Designing a minibinder against the flagellar secretion chaperone FliSB

The target was the flagellar secretion chaperone FliSB from Pseudomonas aeruginosa.

Target sequence: MYAMKAMKQYQQVSIEAQVSDANPHRLIQLLMQGGLERLAQARGAMEREQIPEKGILIGKAIGIIGGLREALDSERGGELAGNLDRLYEYMIARLVEANTSNDTSLLDEVSALLLEVKSGWDGISH

Starting binder sequence: MTFREAVRLFKSENPNPGNLSIEEVKEYFKEMREEEPEELEDFDDDDELIFYLLLMASAQLSQ

Computed backbone of the complex, before any changes:
Amino acid sequence: MYAMKAMKQYQQVSIEAQVSDANPHRLIQLLMQGGLERLAQARGAMEREQIPEKGILIGKAIGIIGGLREALDSERGGELAGNLDRLYEYMIARLVEANTSNDTSLLDEVSALLLEVKSGWDGISH
Amino acid sequence: MTFREAVRLFKSENPNPGNLSIEEVKEYFKEMREEEPEELEDFDDDDELIFYLLLMASAQLSQ
């Protein structure tokens, strides 16, 4: 019990230090990770029929993807950024549908897409 | 309140948000919880870190 509490406190402090010193590439990595975590939590809540919790978690994921769209427009520009922005827009629309239909397959689709985007982002030399 | 709405509100009240530390942003949320607890009822410590990330990303856009 004591060791688990100390480990959680250590993890929280480590995340805050990463955020405080993060360069733009790292900020985007952390946002994508946060989105994936909220999507996983929403999936679990949906499976357990915890509808209010599921809606909150999906809403948080939508907000995070919206933020990724804003960061993308500033950082990249050009046609490649436009294609990724369209993908983010699609992901948000699928999340709205997942929320109304309570369809976990739509959450799985968006999670897979975001993971692919994150994998590409993680592979960028910086 | 959504993360994007929180960022917009915070920026309207703080003209140079990119110069703030994570501790200053956490203090803002602490004060808001005391004054408007229903607005942040669904935010936990991990969500506050996500809000800070969104704020920093938005501030880099405004440069």
């Amino acid at each position: 019990m004591y060791a688990m509490k100390a480990m959680k406190q250590y993890q929280q402090v480590s995340i805050e230090a990463q955020v405080s010193d993060a360069n733009p590439h790292r900020l985007i990595q952390l946002l994508m990770q946060g989105g994936l975590e909220r999507l996983a939590q929403a999936r679990g809540a949906m499976e357990r029929e915890q509808i209010p919790e599921k809606g909150i978690l999906i809403g948080k994921a939508i907000g995070i993807i919206g933020g990724l769209r804003e960061a993308l427009d500033s950082e990249r520009g050009g046609e490649l950024a436009g294609n990724l922005d369209r993908l983010y827009e699609y992901m948000i629309a699928r999340l709205v549908e997942a929320n109304t239909s309570n369809d976990t397959s739509l959450l799985d689709e968006v999670s897979a897409l975001l993971l692919e985007v994150k994998s590409g982002w993680d592979g960028i030399s910086h | 309140m959504t993360f994007r709405e929180a960022v917009r509100l915070f920026k309207s009240e703080n003209p140079n948000p990119g110069n703030l530390s994570i501790e200053e942003v956490k203090e803002y949320f602490k004060e808001m919880r005391e004054e408007e607890p229903e607005e942040l009822e669904d935010f936990d410590d991990d969500d506050e870190l996500i809000f800070y990330l969104l704020l920093m990303a938005s501030a880099q856009l405004s440069q």

All structures and binding outcomes described here were predicted computationally, and none was measured in an experiment.

Trial 1. The binder mutations L53W/L61T gave a poorer predicted binder than the starting sequence. Both lay in helix 3, where one leucine became a bulky aromatic and another a small polar residue. Neither design could be placed reliably on the target, so no contacts explained the difference. The starting design remained the parent sequence, the one on which the next mutations were made.

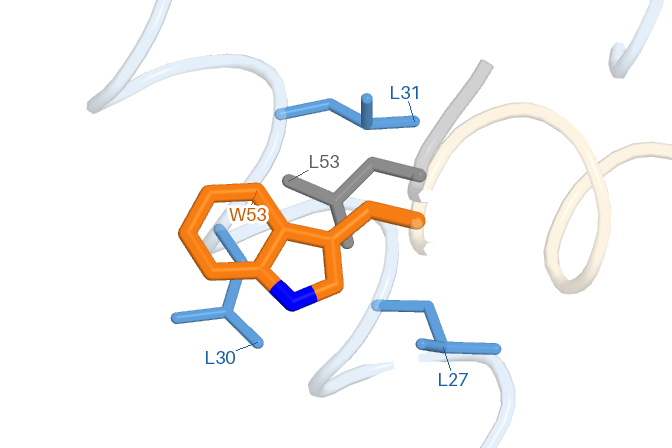
L53W near target L27, L30 and L31, with the old binder laid onto the new pose, the old side chain in gray, the new one in orange and target residues in blue. In every panel, a dashed line is a polar contact in that particular model; the text follows the consensus of the predictions, so the two can differ.

Trial 2. With D45E/L55I, predicted affinity was about the same. These were conservative changes in binder helix 3, lengthening an acidic side chain and moving the branch point of a hydrophobic one. The binder's position on the target stayed uncertain, and neither mutation was kept.

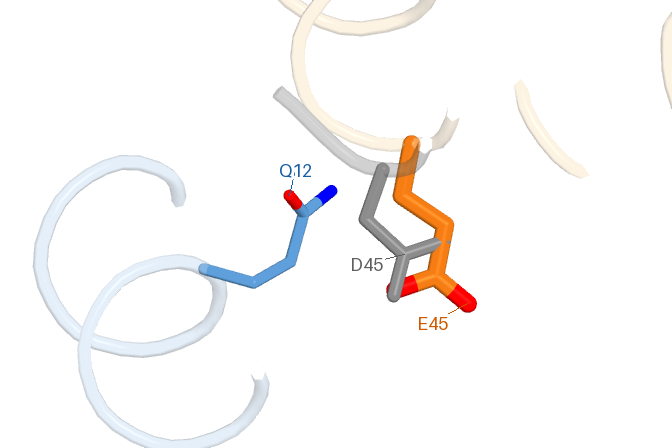
D45E on the binder, shown with target Q12.

Trial 3. L49E left predicted binding essentially unchanged. Exchanging a hydrophobic side chain in binder helix 3 for a charged one was a substantial chemical change, but with no well-defined complex before or after, it revealed little about what this position needed. The parent sequence was retained.

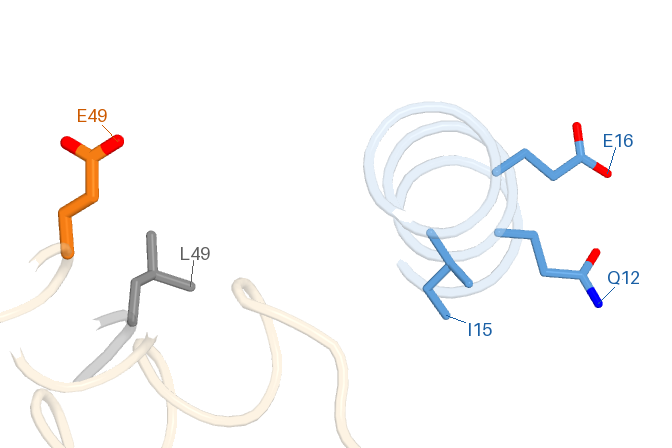
L49E beside target Q12, I15 and E16.

Trial 4. I22L/D44E/Q60Y/L61A was predicted to improve binding slightly, and the binder now took up a position definite enough to interpret. Binder L22, in helix 2, lay against target E16, while the loop residue E44 only grazed target K60. In helix 3, binder Y60 rested on target P24 and binder A61 on target A71. Aromatic rings often sit well against proline, which may have helped, although no single mutation could be credited. All four were carried into the new parent sequence.

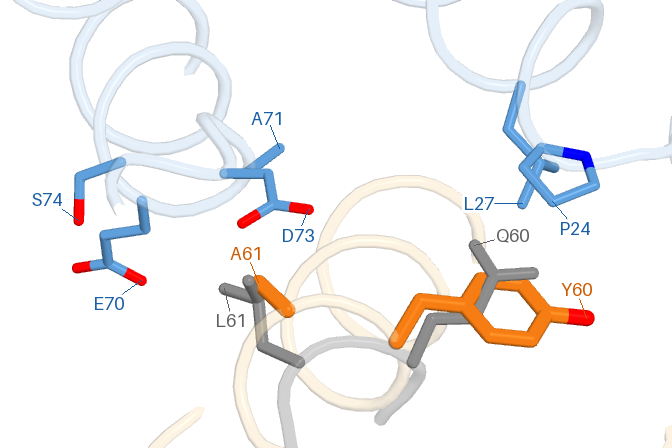
L61A and Q60Y with target residues including P24, L27, E70 and A71.

Trial 5. Predicted affinity was lower after F3E/L54H/Y60F/A61N, and the binder no longer had a reliable placement. In the parent sequence, binder F3 in helix 1 had contacted target K60 and I64, and binder L54 in helix 3 had met target L31 and G67. The mutations put charged or polar groups at both sites and opposite target A71, and removed the hydroxyl from the ring on target P24. Loss of nonpolar contact was a plausible cause, though the individual effects could not be separated. The set was discarded.

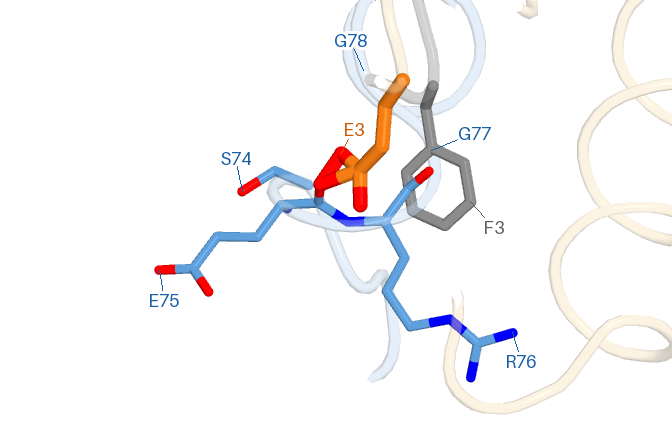
F3E with target S74, E75, R76, G77 and G78, the old binder superimposed on the new pose.

Trial 6. The single mutation I50W was predicted to destabilize the complex. Binder I50, in helix 3, had fitted against target R38 and I64, whereas the tryptophan variant had no clear docking arrangement. The indole ring was probably too large for a space that accommodated isoleucine, and I50 stayed.

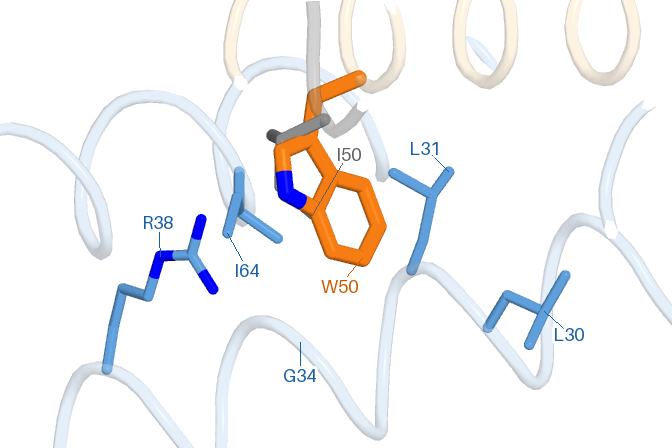
I50W among target L30, L31, G34, R38 and I64.

Trial 7. F10L/E44D/L49I/A61L made no appreciable difference to predicted affinity. Binder D44 formed a salt bridge with target K8 in place of a marginal contact with K60, and binder L61 reached beyond target A71 to S74 and E75. Binder I49 kept the leucine's contacts with target I15 and E16 but lost Q12, while position 10 made no consistent contact in either form. Elsewhere, binder R4 came against target G66 and E70, and binder D46 gained a backbone hydrogen bond with target R38. Added contacts thus did not guarantee a better prediction, and the parent sequence stood.

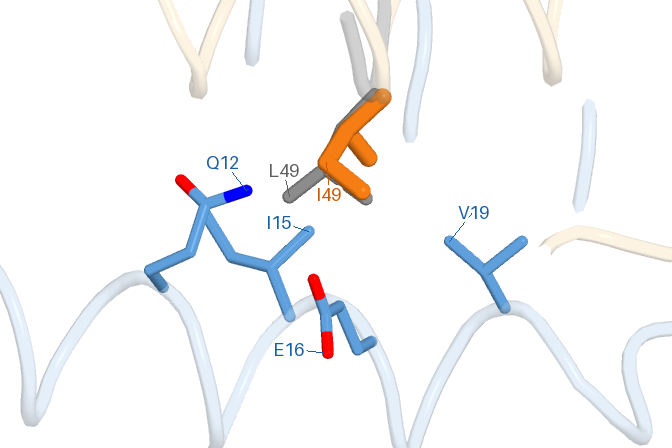
L49I alongside target Q12, I15, E16 and V19.

Trial 8. K26R/D46G/L49I/A61L was predicted to impair binding, and it left the binder's placement uncertain. Binder K26, in helix 2, had formed a salt bridge with target E16, and binder D46, in helix 3, had brushed target Q12 and R38. Because L49I and A61L had been tolerated in trial 7, albeit with different partners, suspicion fell on the other two. Arginine kept the charge but altered its geometry, while glycine removed an acid near target R38 and may have loosened the helix. None of these mutations was adopted.

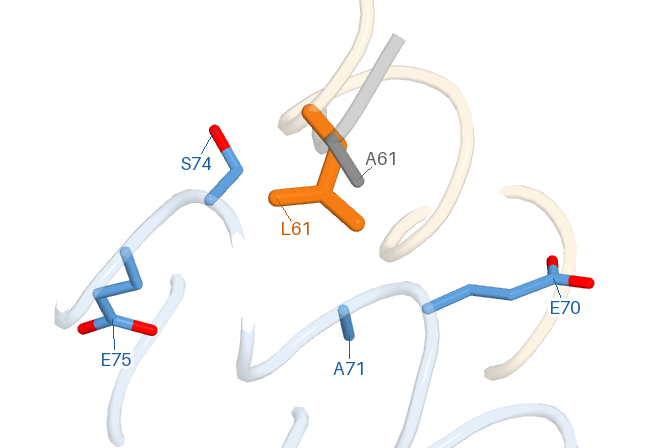
A61L near target E70, A71, S74 and E75.

Trial 9. A57L produced a far better predicted binder. The alanine, in binder helix 3, had scarcely reached target L31 and A71, but leucine settled against both and also met I28. Binder D46 gained a backbone hydrogen bond with target R38 as well. That bond had appeared in trial 7 without a net benefit, so the likelier explanation was that leucine filled a hydrophobic hollow that alanine had left open. This design became the parent sequence.

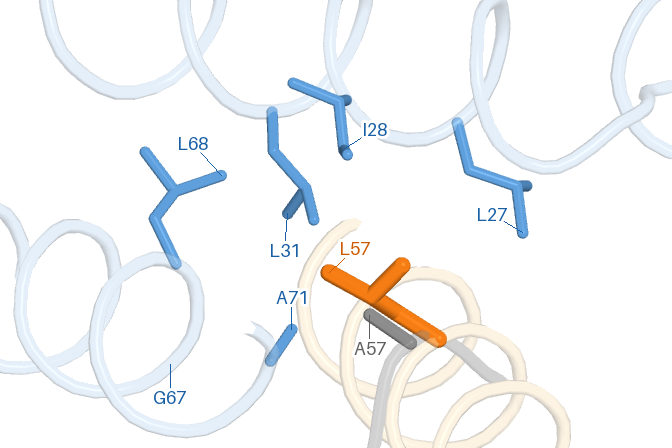
A57L with target L27, I28, L31, G67, L68 and A71.

Trial 10. L49Y lowered predicted affinity. The tyrosine, in binder helix 3, preserved the contacts with target Q12, I15 and E16 and added a hydrogen bond to E16. Binder D46 also gained a hydrogen bond to target Q12, and binder M56 replaced Y52 against target V19. However, the salt bridges from binder R4 to target E70 and from binder D46 to target R38 disappeared, and binder E23 approached the like-charged target E16. The larger ring seemed to shift the interface at a cost that outweighed its local gain, so L49 was kept.

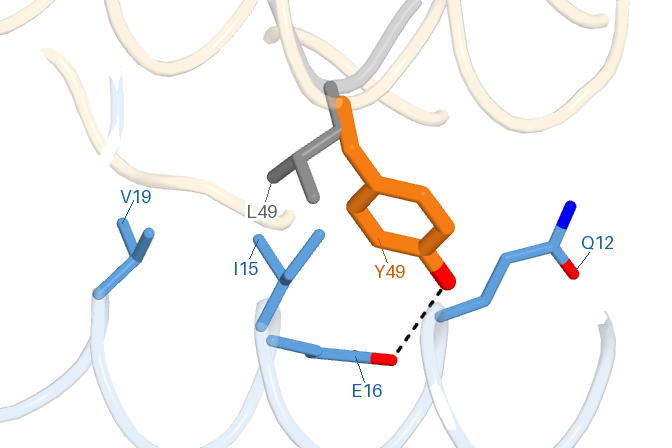
L49Y next to target Q12, I15, E16 and V19.

Trial 11. R4Y/D45S/I50Y/L57Y was predicted to destabilize the complex severely, and no dependable arrangement remained. R4Y removed the binder's charge partner for target E70, while D45S changed a residue that had only skimmed target Q12. The other two tyrosines replaced binder I50, against target R38 and I64, and binder L57, against target I28, L31 and A71. Crowding by these rings would have been consistent with trial 6, but the blame could not be assigned. The parent sequence was unchanged.

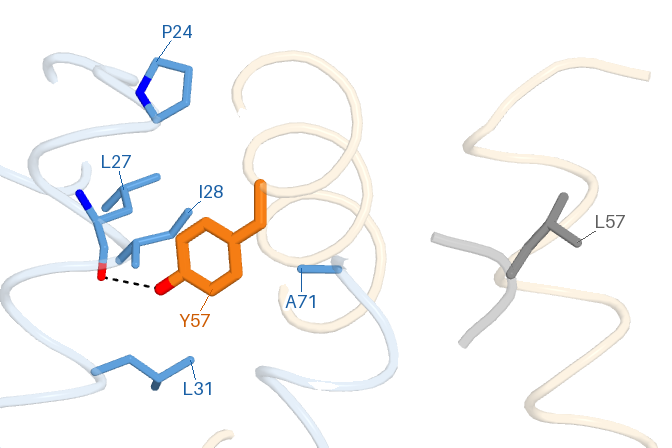
L57Y with target P24, L27, I28, L31 and A71, the old binder overlaid on the new pose.

Trial 12. For F3Q/D42Y, predicted affinity was far lower. In the binder loop, Y42 maintained the aspartate's contact with target I56 and its backbone hydrogen bond to K60. Binder F3 had covered target K60, G63 and I64, but glutamine touched only K60. Binder R4 gained a contact with target G63, and binder L49 lost target E16. The pattern pointed to loss of the phenyl ring, which could lie close to the target helix where glycine left room, though removing the charge at binder position 42 may also have mattered. Both mutations were dropped.

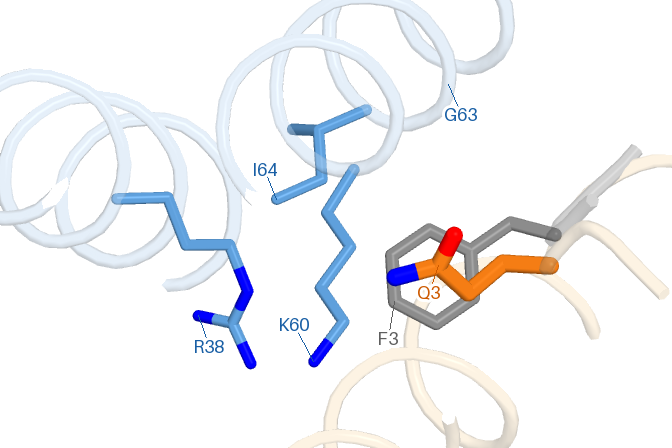
F3Q beside target R38, K60, G63 and I64.

Trial 13. L57M was predicted to impair binding. Methionine still met target I28 and L31 but exchanged A71 for L27. Contacts from binder F3 to target I64, binder L49 to target E16 and binder L54 to target G67 were also lost. Hydrophobicity alone was apparently insufficient here: branched leucine seemed to fit better than either small alanine or flexible, unbranched methionine. L57 remained in place.

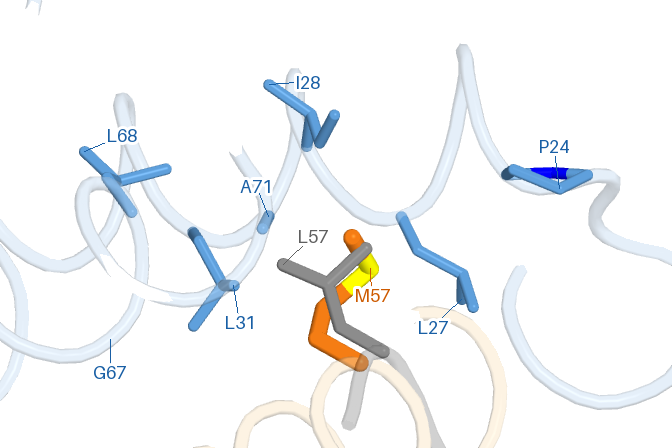
L57M among target residues including L27, I28, L31 and A71.

Trial 14. F10I/E48V gave higher predicted affinity and was carried forward. Neither binder position, in helices 1 and 3 respectively, touched the target consistently before or after, so direct contacts did not explain the result. Elsewhere, binder Y52 gained a hydrogen bond to the backbone of target S20 and binder L53 reached target L27, although binder E23 came close to the like-charged target E16. One or both mutations may have adjusted how the binder's helices sat together.

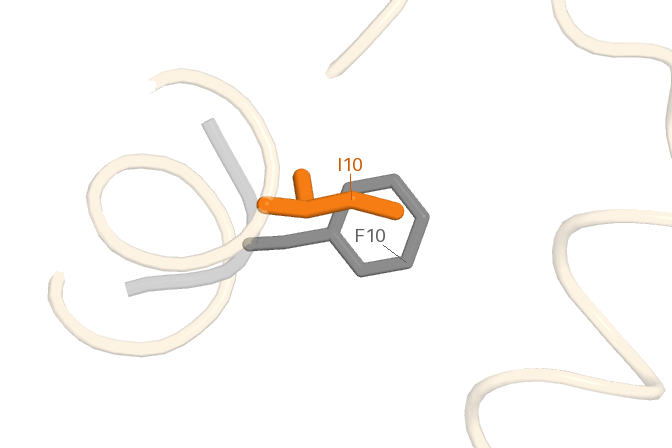
F10I in the binder, with no target residue near enough to be drawn.

The best design overall came from trial 14 and carried F10I/I22L/D44E/E48V/A57L/Q60Y/L61A. It was a far better predicted binder than the starting sequence, although confidence in its modelled interface was only moderate.

Final binder sequence: MTFREAVRLIKSENPNPGNLSLEEVKEYFKEMREEEPEELEDFEDDDVLIFYLLLMLSAYASQ

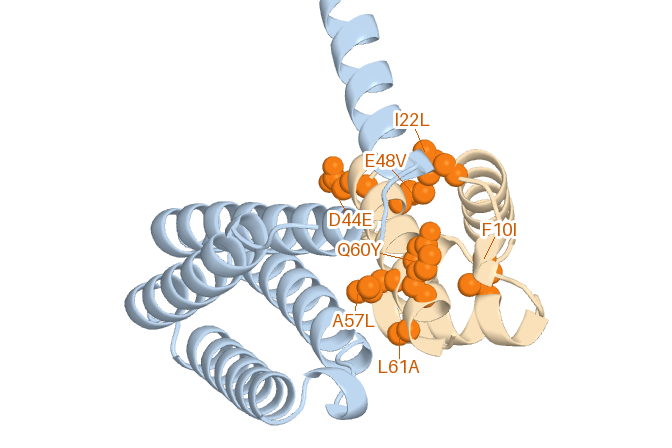
The whole final complex, with the target in pale blue, the binder in pale orange and side chains that differ from the start as orange spheres.

The predictions favored a binder that laid a hydrophobic face of helix 3 across the target's helices. The clearest preference was for leucine at binder position 57, against target I28, L31, L68 and A71. Aliphatic binder residues I50, L53 and L54 also gathered around target L31, with binder M56 on target L27. Aromatic side chains flanked this core: binder F3 on target K60, G63 and I64, binder Y52 on target V19 and S20, and binder Y60 on target P24.

Around these contacts, the favored design paired opposite charges: binder R4 with target E70, binder K26 with target E16, binder D46 with target R38, and binder D47 with target R38 and K60. None of those charged binder residues was mutated alone, so their individual value remained an inference. The predictions argued against tyrosine at binder position 49, tryptophan at 50, and alanine or methionine at 57. Less certainly, because the mutations came in groups, they also disfavored polar residues at 3 and 54, glycine at 46, and tyrosine at 4, 50 and 57.